# Side-chain swaps in a nanobody directed at a transcriptional antiterminator

The target was a transcriptional antiterminator from the Pseudomonas aeruginosa group.

Target sequence: MDGYRPIACDLHDYLEIACLYRYRLRLELDGDLCFEAEARTTLIQADQPGGDKAEYLEVEVDGATRLLRLDRLQSITALTEGALFRHVRLR

Starting nanobody, numbered sequentially along the chain: QVQLVESGGGLVQAGDSLTLSCAASGRSFSDYAMGWFRQHPGKEREFVASILPLFNVPYYADSVKGRFTISRDDVKNMVYLQMNSLKPEDTAVYYCAAARRGGRYTLAEYYDYWGQGTQVTVSS

Here is the predicted structure of the unmutated complex.
């Protein structure tokens, strides 16, 4: 687990749209992990005191909040009807 | 040398419409999110509307949805806020602002450039 690698600003705007409109997303992460969640916000925080800062996507899964590191997301797919995008590769 | 200059504010009656304009100069803002914020007397600036560079997606505060429309003309470097069905509660100084992409566009702290503001007053 090395330092955080920021995603491109263009790709970040897809996440901002998803959060603003609360899209339901299919999320593919490292390690073949895949699940669906509602996008809530993005935020920046350190993993530990004095550590490098990373960007996270805050999502809701079954009423619970989860934080997902943006550099661990491989792709997002908007599942919400009428969404402005479908499948976006982040990595 | 970068400037954002608002215009079109004034005194109107409840139910009237008003269009605010924002002239941008000193650089192209086509790759920026553009936003409108407002400040009521004695309060902090609050988000009104933004338009993102990706797909020119608009987004609105709940208090103005359905009444206000944000738009932009990147050729003229202009941003507009069409305000319909104005209420006394809309009385405020309105500010145009620009944010470099990659941030949160409903939060004032992500906006790097700000205009001086234009007063909108809505009487009963």

All structures, and all gains, losses or ties in binding, were computed rather than measured.

## 1. F55Y+Y59N

F55Y+Y59N, in CDR2, left predicted binding about level. Binder Phe55 had rested against target Tyr14 and Leu84; the tyrosine lay against target Ile17 and Leu84 and hydrogen-bonded to the latter's backbone. Binder Asn59 kept the old ring's contact with target Leu20 but not Tyr21, and hydrogen bonds to target Tyr21 and Thr41 disappeared elsewhere. Gains and losses may have cancelled, and the starting design was retained.

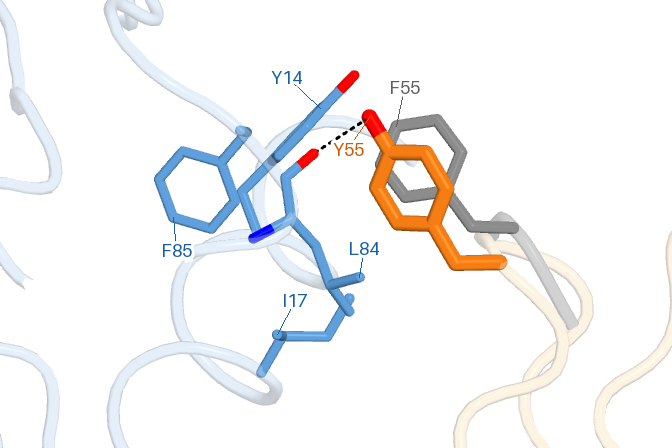
F55Y, with the old side chain in gray, the new one in orange, and target Tyr14, Ile17, Leu84 and Phe85 in blue. Here and below, any dashes link polar atoms that lie close in one sampled model; the text goes by what most predictions agree on, which may be fewer bonds.

## 2. L52K+L54W+R101K

Against the starting design, L52K+L54W+R101K lost heavily on predicted affinity. In CDR2, Leu52 had covered target Ile17 and Leu20, and Leu54 target Asp13, Tyr14 and Ile17, while Arg101 in CDR3 had formed a salt bridge with target Asp13. The variant could not be placed reliably. A charge and a bulky ring may suit this largely nonpolar helical surface poorly, but their effects were not separated.

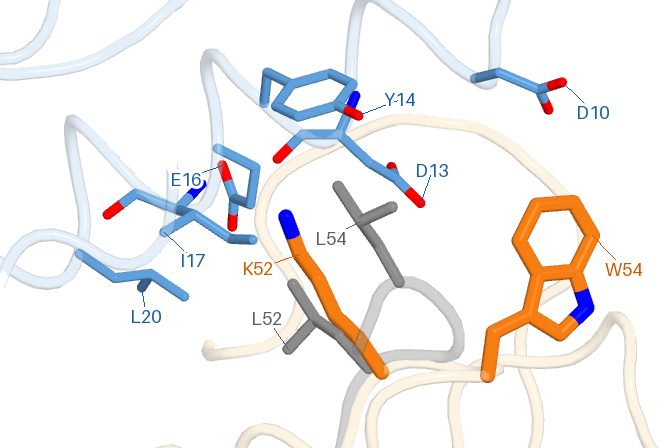
L54W and L52K, laid onto the earlier design's pose, near target Asp13, Tyr14, Ile17 and Leu20.

## 3. Y59I+Y105K

With Y59I+Y105K, the complex was predicted to be more stable, and this became the best design so far. Binder Ile59 lay against target Glu16 and Leu20, where tyrosine had met Leu20 and Tyr21. In CDR3, Lys105 replaced a hydrogen bond to target Asp13 with a salt bridge and preserved the backbone hydrogen bond to target Glu16. Either the new aliphatic packing or the charge pairing could have outweighed the losses elsewhere, which included the bond from binder Pro58 to target Tyr21.

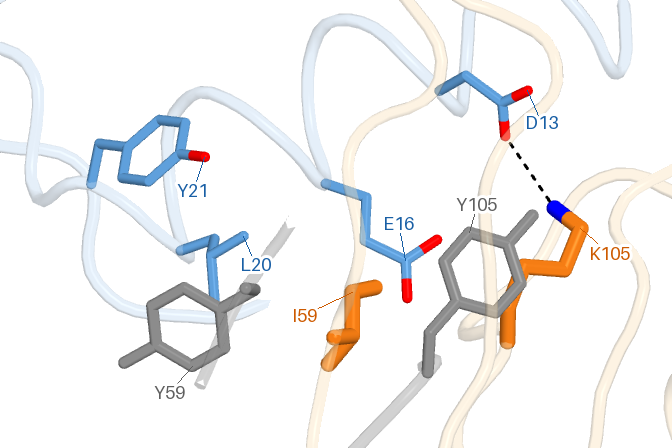
Y105K and Y59I with target Asp13, Glu16, Leu20 and Tyr21.

## 4. V57F+R100M

V57F+R100M moved predicted binding downward. Val57 in CDR2 had contacted target Ile17 and Tyr21, and phenylalanine reached target Leu20 and Leu84 as well. Position 100 in CDR3 only grazed target Cys9 with either side chain. Binder Leu52 traded target Ile17 for Asp13, so the larger ring may have disturbed its neighbour, although removing the arginine's charge could also have mattered.

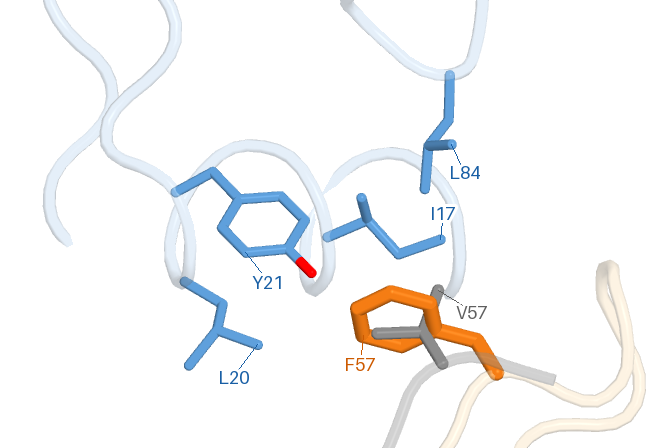
V57F among target Ile17, Leu20, Tyr21 and Leu84.

## 5. L52R+I59Y

The L52R+I59Y variant fell far behind the best design so far in computed affinity. Binder Leu52 had sat against target Ile17, and binder Ile59 against target Glu16 and Leu20; no dependable arrangement emerged for their replacements. Since the starting design had accommodated Tyr59, a charged residue beside the target's Ile17 was the likelier cause, in keeping with the earlier variant containing L52K.

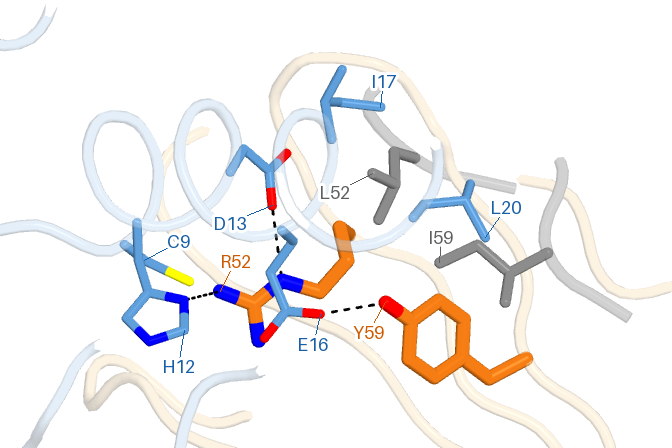
L52R and I59Y with target Asp13, Glu16, Ile17 and Leu20.

## 6. F55A+G103Y+Y110I

Once the binder acquired F55A+G103Y+Y110I, the modelled complex was much less stable. Alanine removed the ring that had covered target Tyr14, Ile17 and Leu84. In CDR3, the Gly103 backbone had hydrogen-bonded to target His12, and Tyr110 had brushed target Ile44. Lost nonpolar packing or a less flexible loop could explain the result, but the bound geometry was too uncertain to tell.

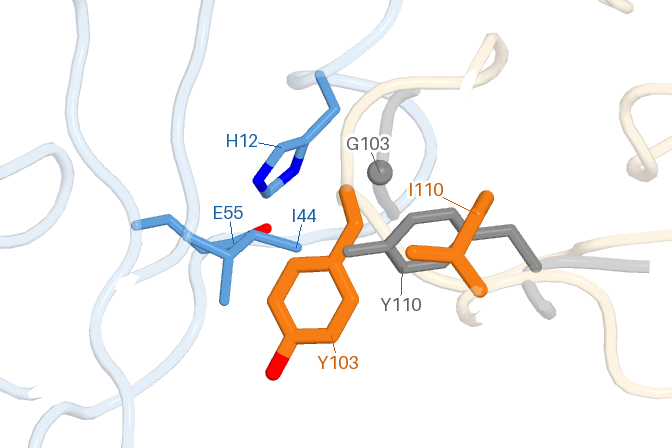
G103Y and Y110I near target His12, Ile44 and Glu55.

## 7. R101T+Y110G

For R101T+Y110G, the direction of predicted binding was downward. Binder Thr101 touched target Cys9 as lightly as arginine had in this background, and binder Gly110 gave up a marginal contact with target Ile44. These small changes did not explain the decline. Possibly the arginine's charge had complemented the acidic target surface, or glycine loosened CDR3.

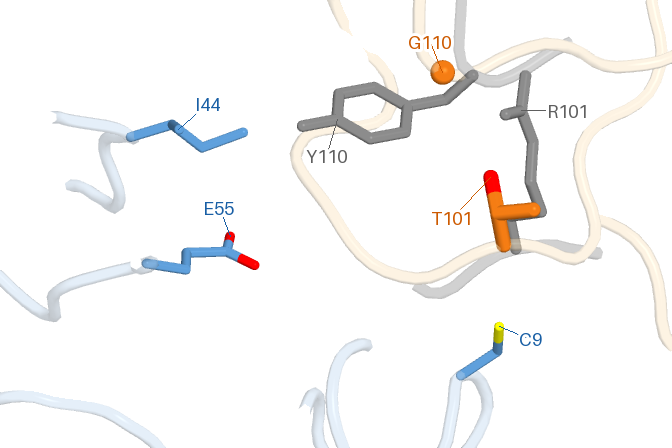
R101T and Y110G with target Cys9, Ile44 and Glu55.

## 8. P53R+L54Y+R104T

Against the best design so far, P53R+L54Y+R104T lost by a wide margin on predicted affinity. Binder Pro53 and Arg104 had been peripheral, whereas Arg53 formed a salt bridge with target Asp13 and Thr104 hydrogen-bonded to target Glu16. Binder Tyr54 bonded to target Asp10 but lacked leucine's contact with target Ile17.

The nanobody also shifted, and its Lys105 lost the salt bridge to target Asp13 and the backbone bond to target Glu16. The new polar contacts thus appeared to come at the expense of a better arrangement.

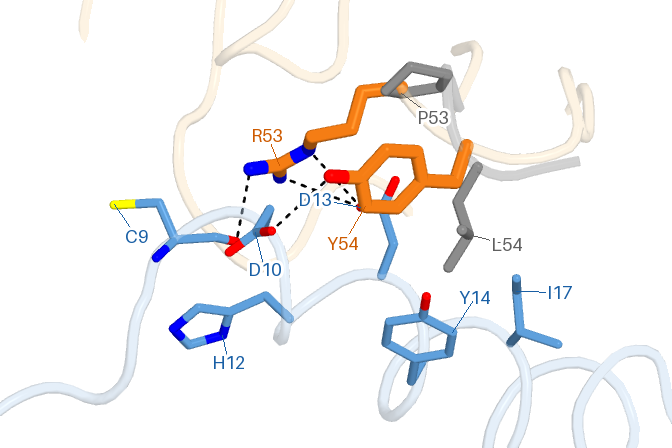
L54Y and P53R with target Cys9, Asp10, Asp13, Tyr14 and Ile17.

## 9. L54I+I59Y

A binder carrying L54I+I59Y was expected to form a far less stable complex. Its Leu54 had fitted against target Asp13, Tyr14 and Ile17, and the variant had no trustworthy placement. Isoleucine is similarly hydrophobic but branches nearer the backbone, so shape may matter here. However, Tyr59 also replaced the binder's isoleucine beside target Glu16 and Leu20, and could have contributed.

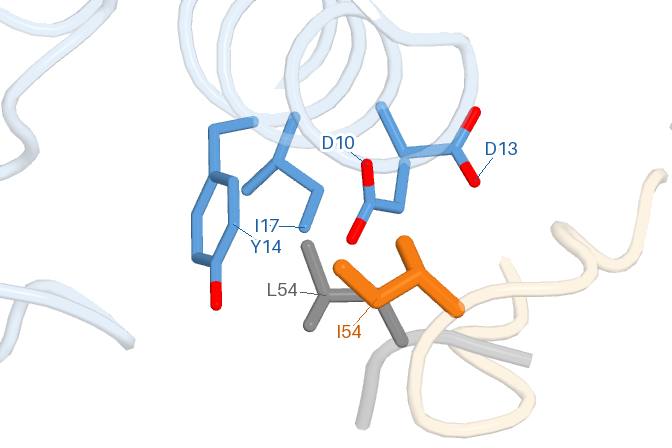
L54I beside target Asp10, Asp13, Tyr14 and Ile17.

## 10. I59L+R101F+G102Y

I59L+R101F+G102Y sent predicted binding sharply downward. Binder Ile59 had leaned on target Glu16 and Leu20, while binder Arg101 and Gly102 had only skimmed the surface around target Cys9. No clear binding mode remained to inspect. Adjacent aromatic rings in CDR3 were a more drastic change than the leucine, but blame could not be assigned.

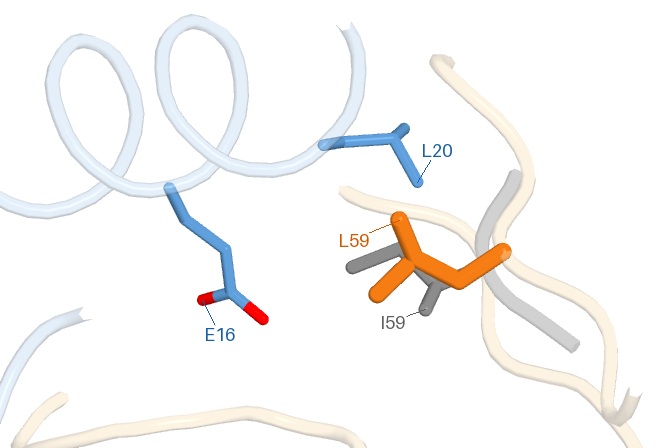
I59L beside target Glu16 and Leu20.

## 11. G102W+R104K+T106V

The CDR3 variant G102W+R104K+T106V trailed the best design so far in modelled affinity. The original residues had all made only glancing contact. Binder Trp102 now spread over target Pro6, His12, Ile44 and Glu55, and binder Lys104 hydrogen-bonded to target Thr41. Meanwhile, binder positions 59 and 106 lost touch with target Glu16. Covering more surface was not enough, perhaps because the loop paid a price to accommodate tryptophan.

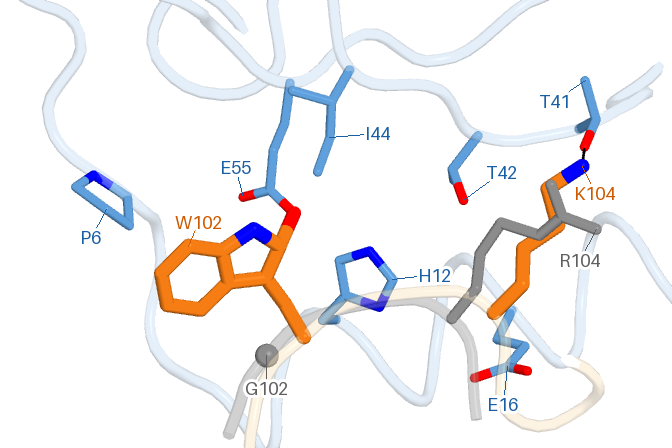
G102W and R104K with target Pro6, His12, Thr41, Ile44 and Glu55.

## 12. L54H+F55L

With L54H+F55L, the computed stability of the complex dropped steeply. Binder His54 made no lasting contact where leucine had met target Asp13, Tyr14 and Ile17. Binder Leu55 only grazed target Tyr14, Ile17 and Leu84, against which phenylalanine had packed. A more polar residue followed by a smaller one apparently could not maintain this hydrophobic patch.

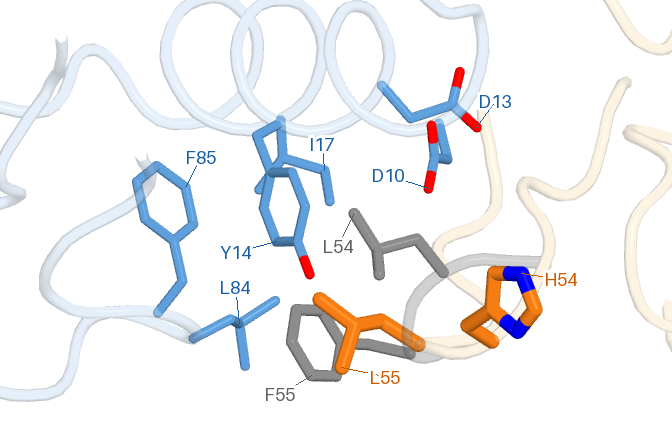
F55L and L54H with target Asp13, Tyr14, Ile17 and Leu84.

## 13. G102Y+G103I+K105Y

The predicted effect of G102Y+G103I+K105Y on binding was strongly downward. Binder Gly103 had offered a backbone hydrogen bond to target His12, and binder Lys105 a salt bridge to target Asp13; the variant yielded no credible complex. Because Tyr105 had fitted in the starting design, suspicion fell on the loss of the glycines, which permit backbone conformations that larger residues resist.

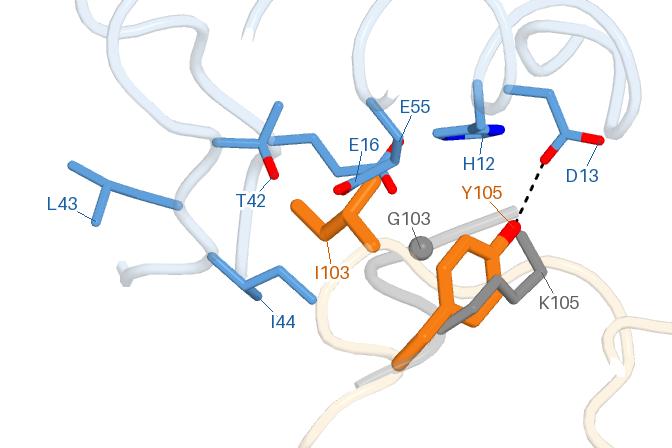
G103I and K105Y near target His12, Asp13, Glu16 and Ile44.

## 14. L52I+K105Y+T106I

L52I+K105Y+T106I won on predicted affinity and was carried forward as the best design so far. Binder Ile52 kept leucine's contact with target Ile17 and added target Asp13. Binder Tyr105 hydrogen-bonded to that aspartate in place of lysine's salt bridge, while binder Arg101 regained its own salt bridge to it and packed against target Cys9.

Binder Ile106 had no persistent contact, and positions 59 and 105 no longer engaged target Glu16. A better fit around the target's Asp13 plausibly accounted for the gain, though no single swap could be credited.

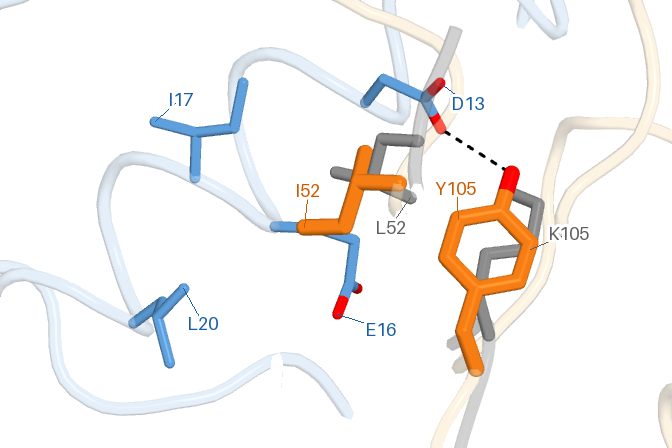
L52I and K105Y with target Asp13, Glu16, Ile17 and Leu20.

## 15. P53R+F55L

Adding P53R+F55L to this new design gave a complex predicted to be far less stable. Binder Pro53 had scarcely reached target Asp13, whereas binder Phe55 had covered target Tyr14, Ile17 and Leu84. The new contacts could not be established. Each swap had already appeared in a poor variant, consistent with a need for proline's rigidity, the aromatic ring, or both.

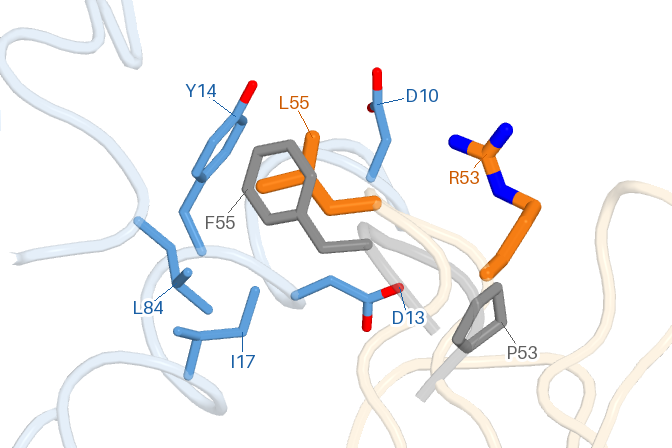
F55L and P53R near target Asp13, Tyr14, Ile17 and Leu84.

## 16. L54W+Y110W

L54W+Y110W lowered computed binding greatly. Neither tryptophan held a steady contact, so the binder lost the packing of Leu54 against target Asp13, Tyr14 and Ile17, along with its backbone bond to Asp13. Binder Ile52 also left target Ile17. As binder Tyr110 had been marginal, excess bulk at position 54 seemed the more probable cause.

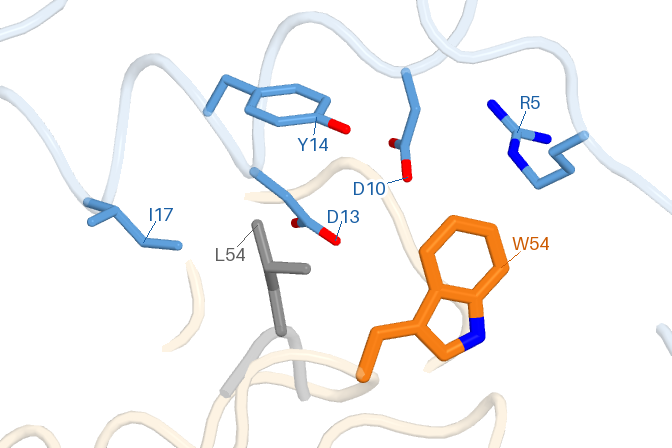
L54W with target Asp10, Asp13, Tyr14 and Ile17.

## 17. P53G+N56G

Compared with the best design so far, P53G+N56G lost badly on expected affinity. Neither CDR2 position had much direct contact before or after. Yet binder Ile52 parted from target Ile17, and binder Arg101 from target Cys9 and Asp13. The glycines may have loosened a loop whose shape positioned the rest of the interface.

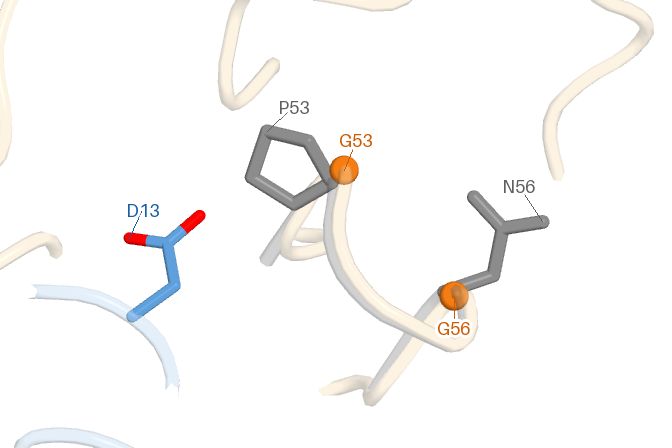
P53G and N56G with target Asp13.

## 18. L54M+F55N

With L54M+F55N in the binder, the complex was predicted to be much less stable. Binder Leu54 and Phe55 had jointly covered target Tyr14 and Ile17, and the variant could not be positioned with confidence. A flexible methionine and a small polar asparagine were presumably poor substitutes on this nonpolar surface.

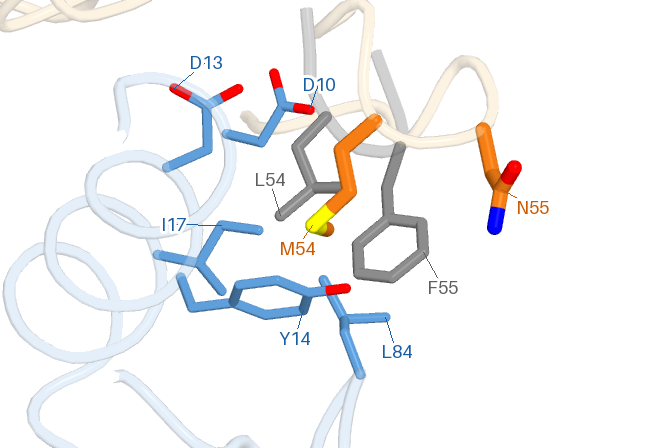
L54M and F55N near target Asp13, Tyr14, Ile17 and Leu84.

## The final design and the target's preferences

The best design overall was variant 14, which differed from the start by L52I+Y59I+T106I, position 105 having returned to tyrosine. It was predicted to bind far better than the starting nanobody, with moderate confidence in the modelled interface.

Final sequence: QVQLVESGGGLVQAGDSLTLSCAASGRSFSDYAMGWFRQHPGKEREFVASIIPLFNVPIYADSVKGRFTISRDDVKNMVYLQMNSLKPEDTAVYYCAAARRGGRYILAEYYDYWGQGTQVTVSS

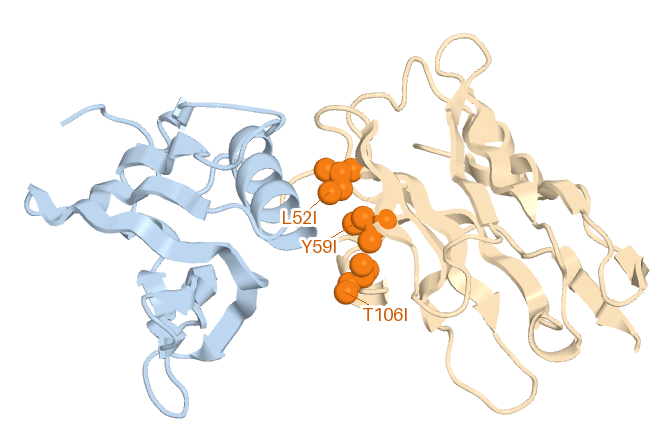
The whole final complex, with the target in pale blue, the binder in pale orange and the side chains that differ from the start as orange spheres.

The predictions favored a hydrophobic CDR2 against the target's helical Tyr14, Ile17, Leu20 and Tyr21 and its loop residue Leu84. The preferred binder set was isoleucine at 52 and 59, leucine at 54, an aromatic ring at 55 and a compact valine at 57. From CDR3, they favored polar partners for target Asp13: a salt bridge from Arg101 and a hydrogen bond from Tyr105.

Because every variant combined swaps, the cautions were inferences. The predictions disfavored binders with a positive charge at 52, any tested replacement of Leu54, a nonaromatic residue at 55, loss of Pro53, or bulk in place of Gly102 and Gly103. Overall, they favored modest changes that preserved loop shape and nonpolar fit over large side chains that merely reached more of the target.